The binder covers a surface of mixed character on a cytoplasmic protein from Thalassospira xianhensis. A long helix and neighboring strands present hydrophobic side chains, while the loops beside them are rich in acidic residues. The binder is a nanobody of 123 residues, numbered sequentially along its chain, as is the target. Every structure and every effect on binding described here is a computational prediction, not a measurement.

Target sequence: MQNIESPWTTASLKTAFEESSLIDSEEFKVEIVDGASPVLKVTANEFGDIELYVSVVEEQILTSVLLCKRSDIAEQAELEGMMLRNHKTILPLSAFGITTVAGEEWYEIFGAMSARSPISAFVTEVRTIANNAVEVVTELLADLMVQQAA

Starting nanobody sequence: QVQLVESGGGLVQAGGSLRLSCAASESTFSTYIMGWFRQAPGPEREFVATILKSGRRTYYRNSVKGRFTISRDNAKNTVYLQMNNMKPEDTAVYYCAAIKLGKTGPLYATFYWGQGTQVTVSS

Folding the sequences together gives this model.
């Protein structure tokens, strides 16, 4: 695989991901979600069946996992401040963000990389973001469980 | 709804070991992420360890890494926590949890809790 001269497309990235020997048995399932701009939906079966969305736009691959709607958080400013101050330290290869889906704002973990990256870098990115999502949920839910403990 | 029953708690001297077990009531055990949490006087309930459905991936609180090991036996619907080199600060009620993440929004997770088992580490 030589990616110096040609960036991945959504279709070629899907094929390369599915054919990669770096993916464990039943770790991920990938499908194209058609629309004005097709995207990949990656179901991370090993990571609690969470769904990641991958878009390829010219020179960039964007990978995202939606965490929750912004409107469901009471103390938005406090949470956003914590995210911005800490994501460099606690989210390898990714960051927290806010993105709009169907007119609603969502908190996300996302990563951006060159569309000319080798497939091994993309596999690492997807796996890392899936893992980051599980870790964030585990730590955040522990805090919530303390507040709700009976 | 899954029912969880912890066992294996008790009194141990510092440096000792205990193994906790958590038996689940449902054949769908293999579809849950499983975890151990603990609650001690002073600190609130805290994450200890989680294990993904296949048992292939595990996550640990930093203070227990290298000392505690979570494992699961999906054929027996059981999750375990092997606790070695125990310290007085490990004293807590330990809770088993079955966890189902939201697919699009994992923060919309559902937790099912056991009743807890007391672990006391004497100095």
């Amino acid at each position: 695989m030589q990616n110096i001269e040609s960036p991945w497309t959504t279709a070629s990235l899907k094929t390369a991901f599915e054919e990669s020997s770096l993916i464990d048995s039943e770790e991920f399932k990938v499908e194209i979600v058609d629309g004005a701009s097709p995207v990949l939906k990656v179901t991370a079966n090993e990571f609690g069946d969470i769904e990641l969305y991958v878009s390829v736009v010219e020179e960039q691959i964007l990978t995202s996992v939606l965490l929750c709607k912004r409107s469901d958080i009471a103390e938005q400013a406090e949470l956003e401040g914590m995210m911005l101050r800490n994501h460099k330290t606690i989210l390898p290869l990714s960051a927290f963000g806010i993105t709009t889906v169907a007119g609603e704002e969502w908190y996300e973990i996302f990563g951006a990389m060159s569309a000319r990256s080798p497939i091994s870098a993309f596999v690492t990115e997807v796996r890392t973001i899936a893992n980051n999502a599980v870790e964030v949920v585990t730590e955040l839910l522990a805090d919530l469980m303390v507040q709700q403990a009976a | 709804q899954v029912q969880l029953v912890e066992s294996g708690g008790g009194l141990v001297q510092a440096g000792g070991s205990l193994r906790l077990s958590c038996a689940a009531s449902e054949s769908t055990f293999s579809t849950y992420i499983m975890g151990w949490f603990r609650q001690a006087p002073g600190p609130e309930r805290e994450f200890v360890a989680t294990i993904l459905k296949s048992g292939r991936r595990t996550y640990y609180r930093n203070s227990v890494k290298g000392r505690f090991t979570i494992s699961r036996d999906n054929a027996k619907n059981t999750v375990y926590l092997q606790m070695n080199n125990m310290k007085p600060e490990d004293t807590a009620v330990y809770y088993c949890a079955a966890i189902k993440l939201g697919k699009t929004g994992p923060l919309y997770a559902t937790f099912y809790w056991g009743q807890g088992t007391q672990v006391t580490v004497s100095s």

In the starting model, the nanobody's CDR3 runs along target residues L66 and L67, making backbone hydrogen bonds, and rests against target I50, C68 and V137. CDR2 faces the target loop from E46 to D49, and framework residues lie on the helix. Each round makes one substitution in the template, the best design so far, and is judged against it.

## Round 1: Y108A

Y108 in CDR3 packs against target C68, D72 and W106, and hydrogen bonds to D72 and the backbone of K69. With alanine in its place, predicted affinity is lower.

A108 makes no lasting contact, and the binder's K103 also loses its backbone hydrogen bond to target E51. A methyl group probably cannot stand in for a ring that supplies both a broad surface and a hydroxyl.

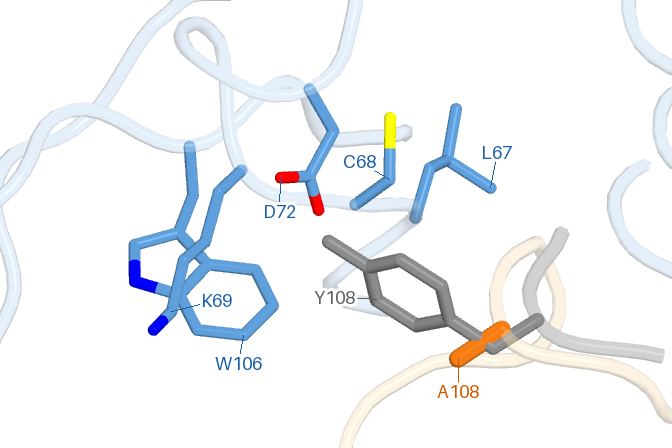
Y108A near target C68, K69, D72 and W106, with the old side chain in gray, the new one in orange and target residues in blue. Each close-up shows one of several predicted models, with close polar atoms joined by dashes; only those that persist from model to model count as bonds in the text.

## Round 2: Y108V

Y108V puts a branched hydrophobic residue in place of the same tyrosine, which lies against target C68, D72 and W106. This substitution is predicted to diminish binding.

V108 only grazes target V137 and V146. The nanobody shifts, and its P106 leaves target I50 and V65. The alanine and valine results together suggest that this site needs the reach of tyrosine, its hydrogen bonding, or both.

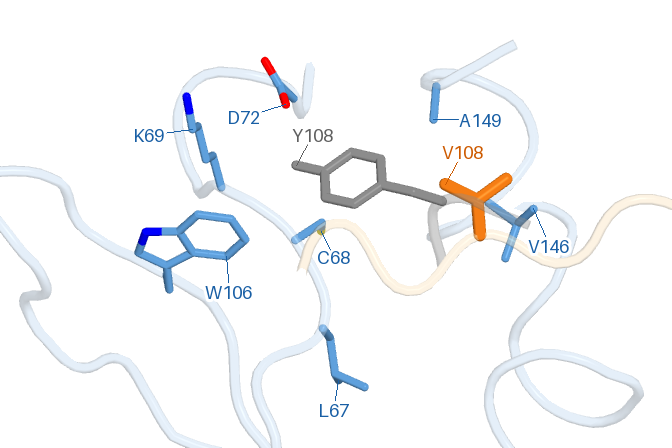
Y108V with target C68, K69, D72, W106 and V146.

## Round 3: R56Q

R56 in CDR2 brushes target D24, S25 and E46. Exchanging it for glutamine leaves predicted affinity about the same, and the template is retained.

Q56 is just as loosely associated with target D24 and E46. A positive charge near acidic residues apparently adds little when it forms no steady salt bridge.

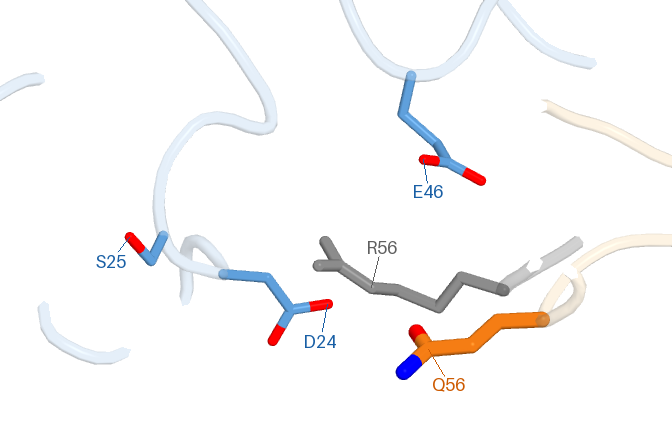
R56Q beside target D24, S25 and E46.

## Round 4: K103M

K103 in CDR3 lies against target D49 and E51 and shares a backbone hydrogen bond with E51. Methionine, similar in length but uncharged, is computed to be strongly unfavorable.

M103 holds no steady contact, and the nanobody settles in a different position, with its P106 withdrawn from target I50 and V65. A hydrophobic side chain may suit this acidic neighborhood poorly, although the contacts alone do not account for so large an effect.

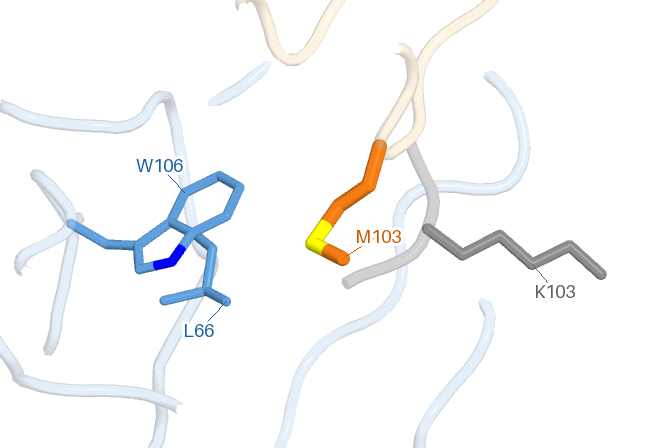
K103M, with the old binder superimposed on the new pose and target L66 and W106 drawn.

## Round 5: K103D

K103D reverses the charge of the lysine that meets target D49 and E51. The variant is about level with the template by the score and is not adopted.

D103 also lacks steady contacts, while the binder's L101 picks up target G48. Neither the positive charge nor the lysine's contacts seem essential, so their loss cannot by itself explain the methionine result. The position may simply prefer a polar residue.

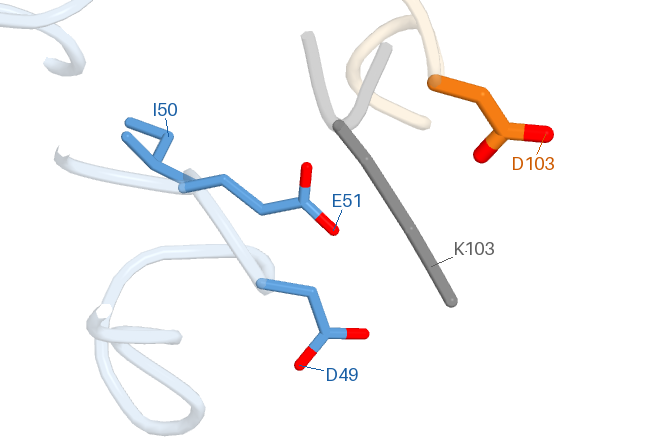
K103D near target D49, I50 and E51.

## Round 6: P106V

P106 in CDR3 sits among target I50, V65, L67 and V137. With valine here, predicted affinity is higher, and this variant becomes the template.

V106 keeps the packing on target I50, L67 and V137 and forms backbone hydrogen bonds with L66 and L67. The binder's L101 now reaches target V137 as well. Proline has no amide hydrogen to donate, whereas valine has one and readily adopts an extended conformation. The likely benefit is better pairing with the target strand while the site stays hydrophobic.

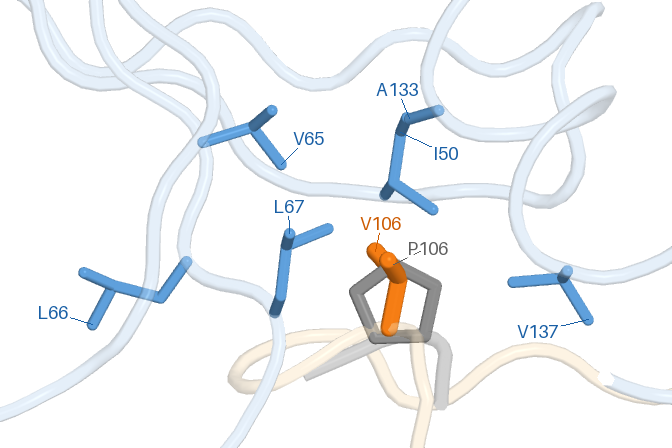
P106V among target I50, V65, L66, L67 and V137.

## Round 7: G102V

G102 in CDR3 has no persistent contact with the target. Substituting valine is predicted to diminish binding sharply.

The variant cannot be placed on the target with confidence, so there are no new contacts to interpret. Glycine allows backbone angles that valine resists, and the loop may need that freedom to take up its bound shape.

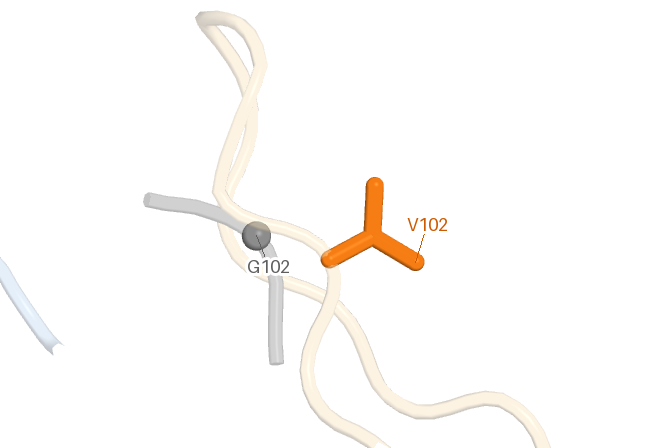
G102V, with no target residue near enough to be drawn.

## Round 8: Y112I

Y112, near the end of CDR3, likewise makes no steady contact. Isoleucine is computed to be roughly neutral, so the template stands.

I112 does not engage the target either. A salt bridge appears between the binder's R56 and target E46, without evident benefit. Position 112 seems to lie outside the working interface.

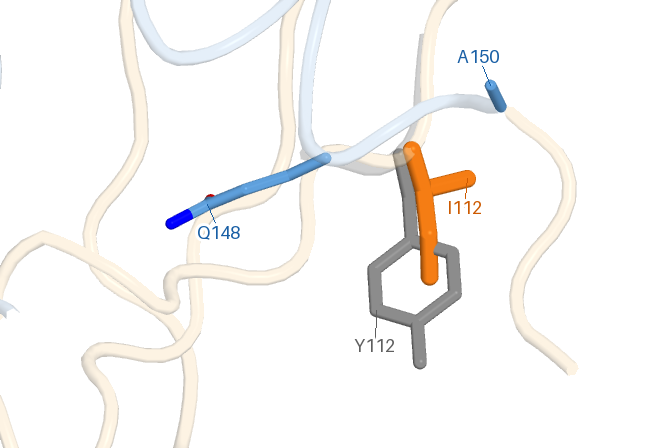
Y112I with target Q148 and A150.

## Round 9: L107H

L107 in CDR3 packs on target L67, C68 and V137, and its backbone hydrogen bonds to L67. The histidine variant is inferior by the score.

H107 keeps the backbone bond and the contact with target C68, but trades packing on L67 and V137 for M145. The binder's V106 and L101 also lose hydrophobic contacts. A flat, polar ring probably fits this nonpolar cluster less well than leucine does.

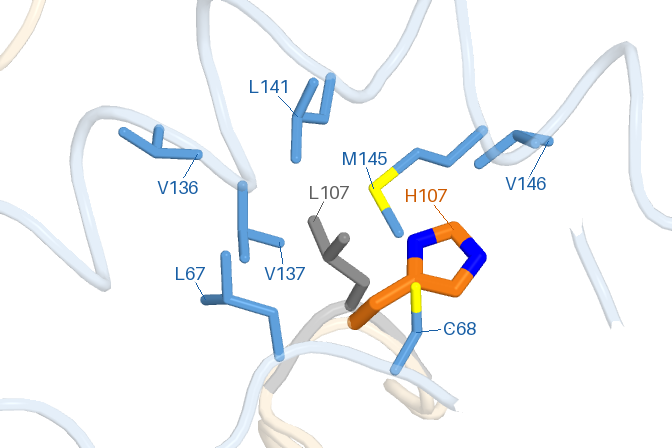
L107H among target L67, C68, V137 and M145.

## Round 10: L52F

L52 in CDR2 rests on target E46 and F47. Enlarging it to phenylalanine is computed to be unfavorable.

F52 touches target F47, G48 and V134 but gives up E46. The rigid ring may be an awkward shape for the space between loop and helix, despite the extra hydrophobic surface it brings.

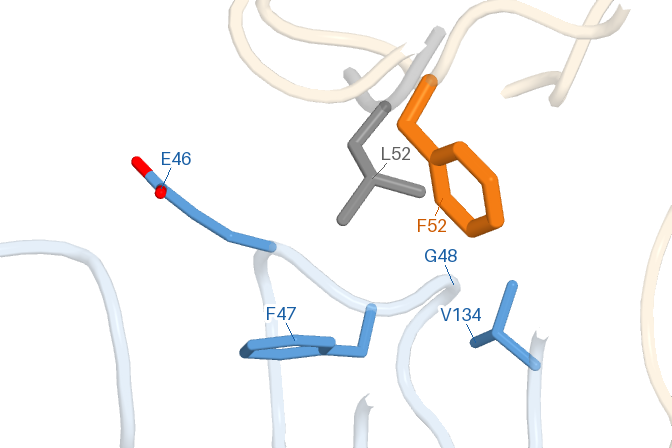
L52F beside target E46, F47, G48 and V134.

## Round 11: F111R

In the current template, F111 of CDR3 packs against target V137. Arginine makes little difference to predicted affinity and is not carried forward.

R111 only skims target A142 and Q147. That so different a residue is tolerated suggests that the phenylalanine contact is peripheral.

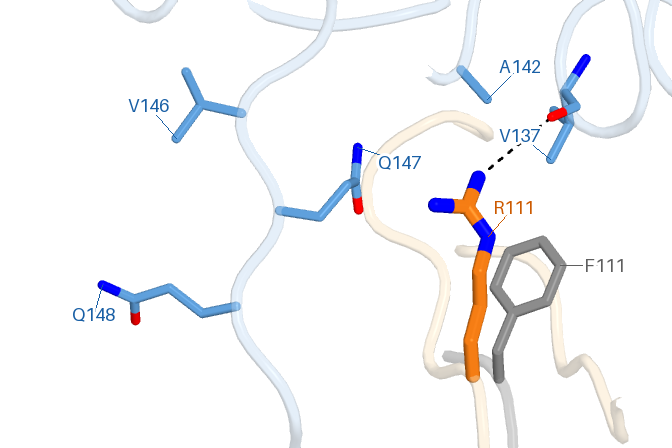
F111R near target V137, A142 and Q147.

## Round 12: K53R

K53 in CDR2 forms a salt bridge with target D49 and a hydrogen bond to the backbone of N45. Arginine is predicted to boost binding, and K53R joins P106V in the template.

R53 preserves both interactions and adds packing on target G48. Nearby, the binder's I33 gains target F47, S54 gains a backbone hydrogen bond to target E46, and R57 gains a salt bridge with target D24. The broad guanidinium group plausibly seats CDR2 more closely on the acidic loop.

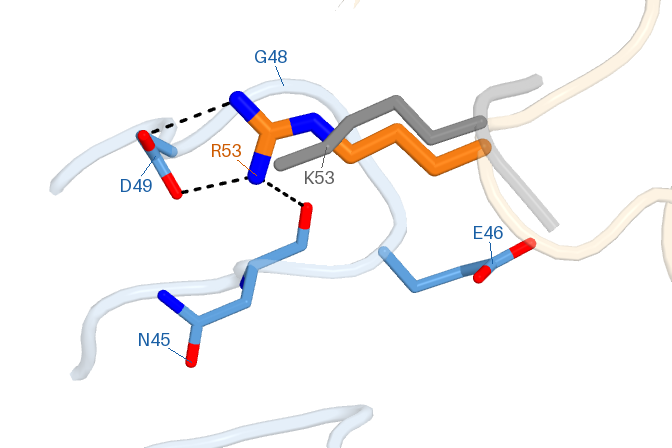
K53R with target N45, E46, G48 and D49.

## Round 13: R57H

R57 in CDR2 forms salt bridges with target D24 and E27 and packs on F47 and R127, despite sharing the latter's charge. Predicted affinity is lower with histidine.

H57 hydrogen bonds to target E46 and packs on E46 and F47, but the salt bridges are gone. Shorter and mostly uncharged, histidine probably cannot replace the link to those acidic side chains.

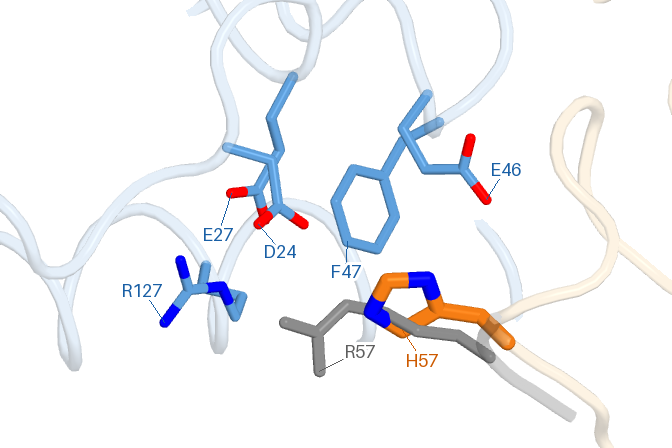
R57H among target D24, E27, E46, F47 and R127.

## Round 14: L52I

L52I replaces the leucine lying on target E46 and F47 with its isomer. The result is inferior by the score.

I52 touches the same residues, so its own contacts do not explain the difference. Elsewhere, the binder's I33 loses target F47 and R57 loses target D24, although R56 and Y59 gain contacts. Branching next to the backbone may subtly alter how CDR2 sits.

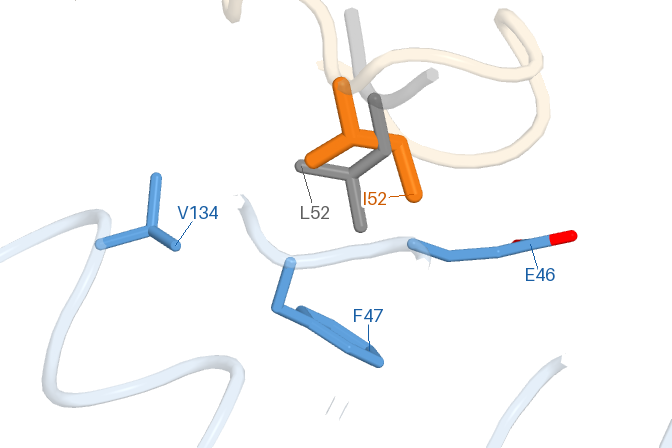
L52I near target E46, F47 and V134.

## Round 15: R53G

R53G removes the side chain that engages target N45, G48 and D49. The substitution is computed to be unfavorable.

G53 makes no lasting contact. The binder's I33 loses target F47 and V134, and S54 loses its backbone bond to target E46. Lysine, arginine and glycine together suggest that a long, positive side chain here steadies the surrounding interface.

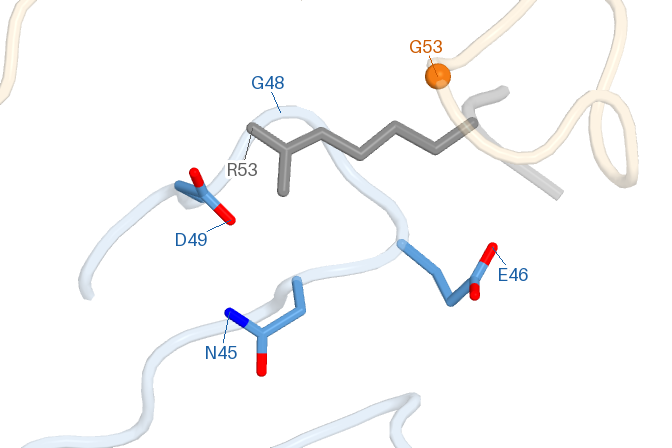
R53G beside target N45, E46, G48 and D49.

## Round 16: S54P

S54 in CDR2 hydrogen bonds to target E46 through both its side chain and its backbone. Proline is predicted to diminish binding.

P54 merely packs on target E46, and new salt bridges to that residue from the binder's R56 and R57 do not compensate. Proline lacks both the hydroxyl and the amide hydrogen of serine, which probably accounts for the loss.

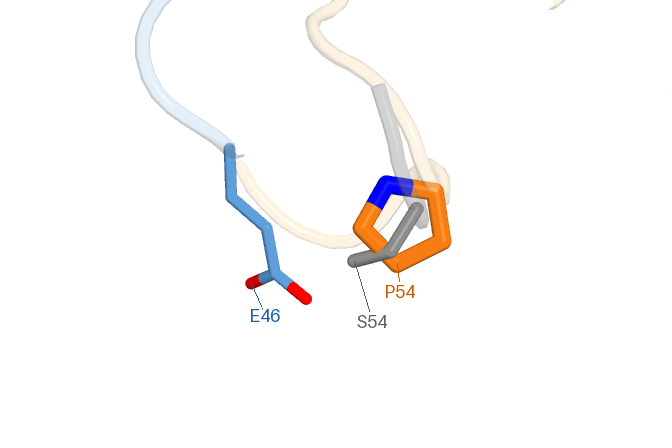
S54P against target E46.

## Round 17: L52K

L52K introduces a long, charged side chain where leucine packs on target E46 and F47. The variant is superior by the score and becomes the template.

K52 retains that packing, extends it to target V134 and hydrogen bonds to target N131, which the binder's Y59 relinquishes. The binder's R53 also gains packing on target E46. Unlike phenylalanine or isoleucine, lysine offers a slender, flexible chain with a polar tip, which seems to suit the gap between loop and helix.

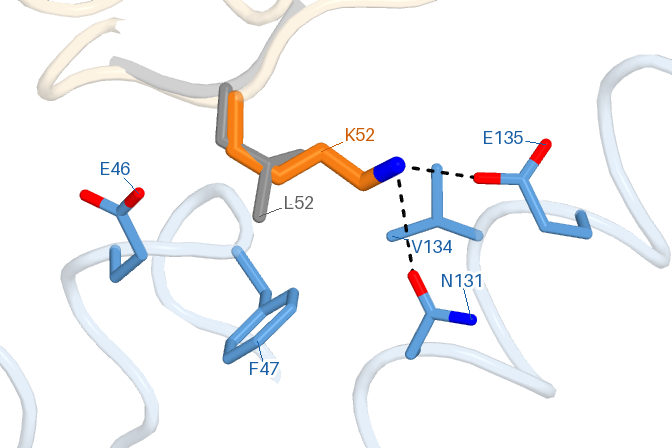
L52K among target E46, F47, N131, V134 and E135.

## The resulting design

The best design carries P106V, K53R and L52K. It is far superior to the starting nanobody by the score, and its interface is modelled with confidence.

Final nanobody sequence: QVQLVESGGGLVQAGGSLRLSCAASESTFSTYIMGWFRQAPGPEREFVATIKRSGRRTYYRNSVKGRFTISRDNAKNTVYLQMNNMKPEDTAVYYCAAIKLGKTGVLYATFYWGQGTQVTVSS

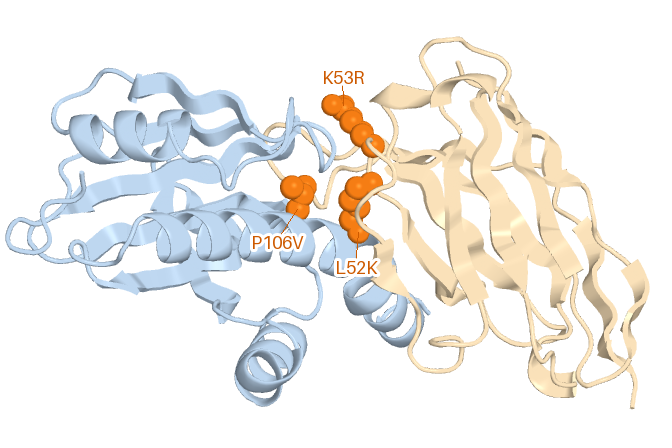
The whole final complex, with the target in pale blue, the binder in pale orange and the side chains that differ from the start as orange spheres.

In CDR3, the predictions favor hydrophobic V106 and L107, which pair with the target strand at L66 and L67 and pack toward V137, together with Y108 reaching target D72 and W106. In CDR2, they favor K52 spanning loop and helix, R53 at target D49, S54 donating hydrogen bonds to target E46, and R57 at target D24 and E27. Binder positions 56, 111 and 112 tolerate the replacements tried, and position 103 accepts either charge.

The predictions argue against proline at binder positions 54 and 106, where backbone hydrogen bonds are available, and against shrinking residues 53 or 108. They also disfavor histidine at 57 or 107, phenylalanine or isoleucine at 52, and above all methionine at 103 or valine in place of the glycine at 102.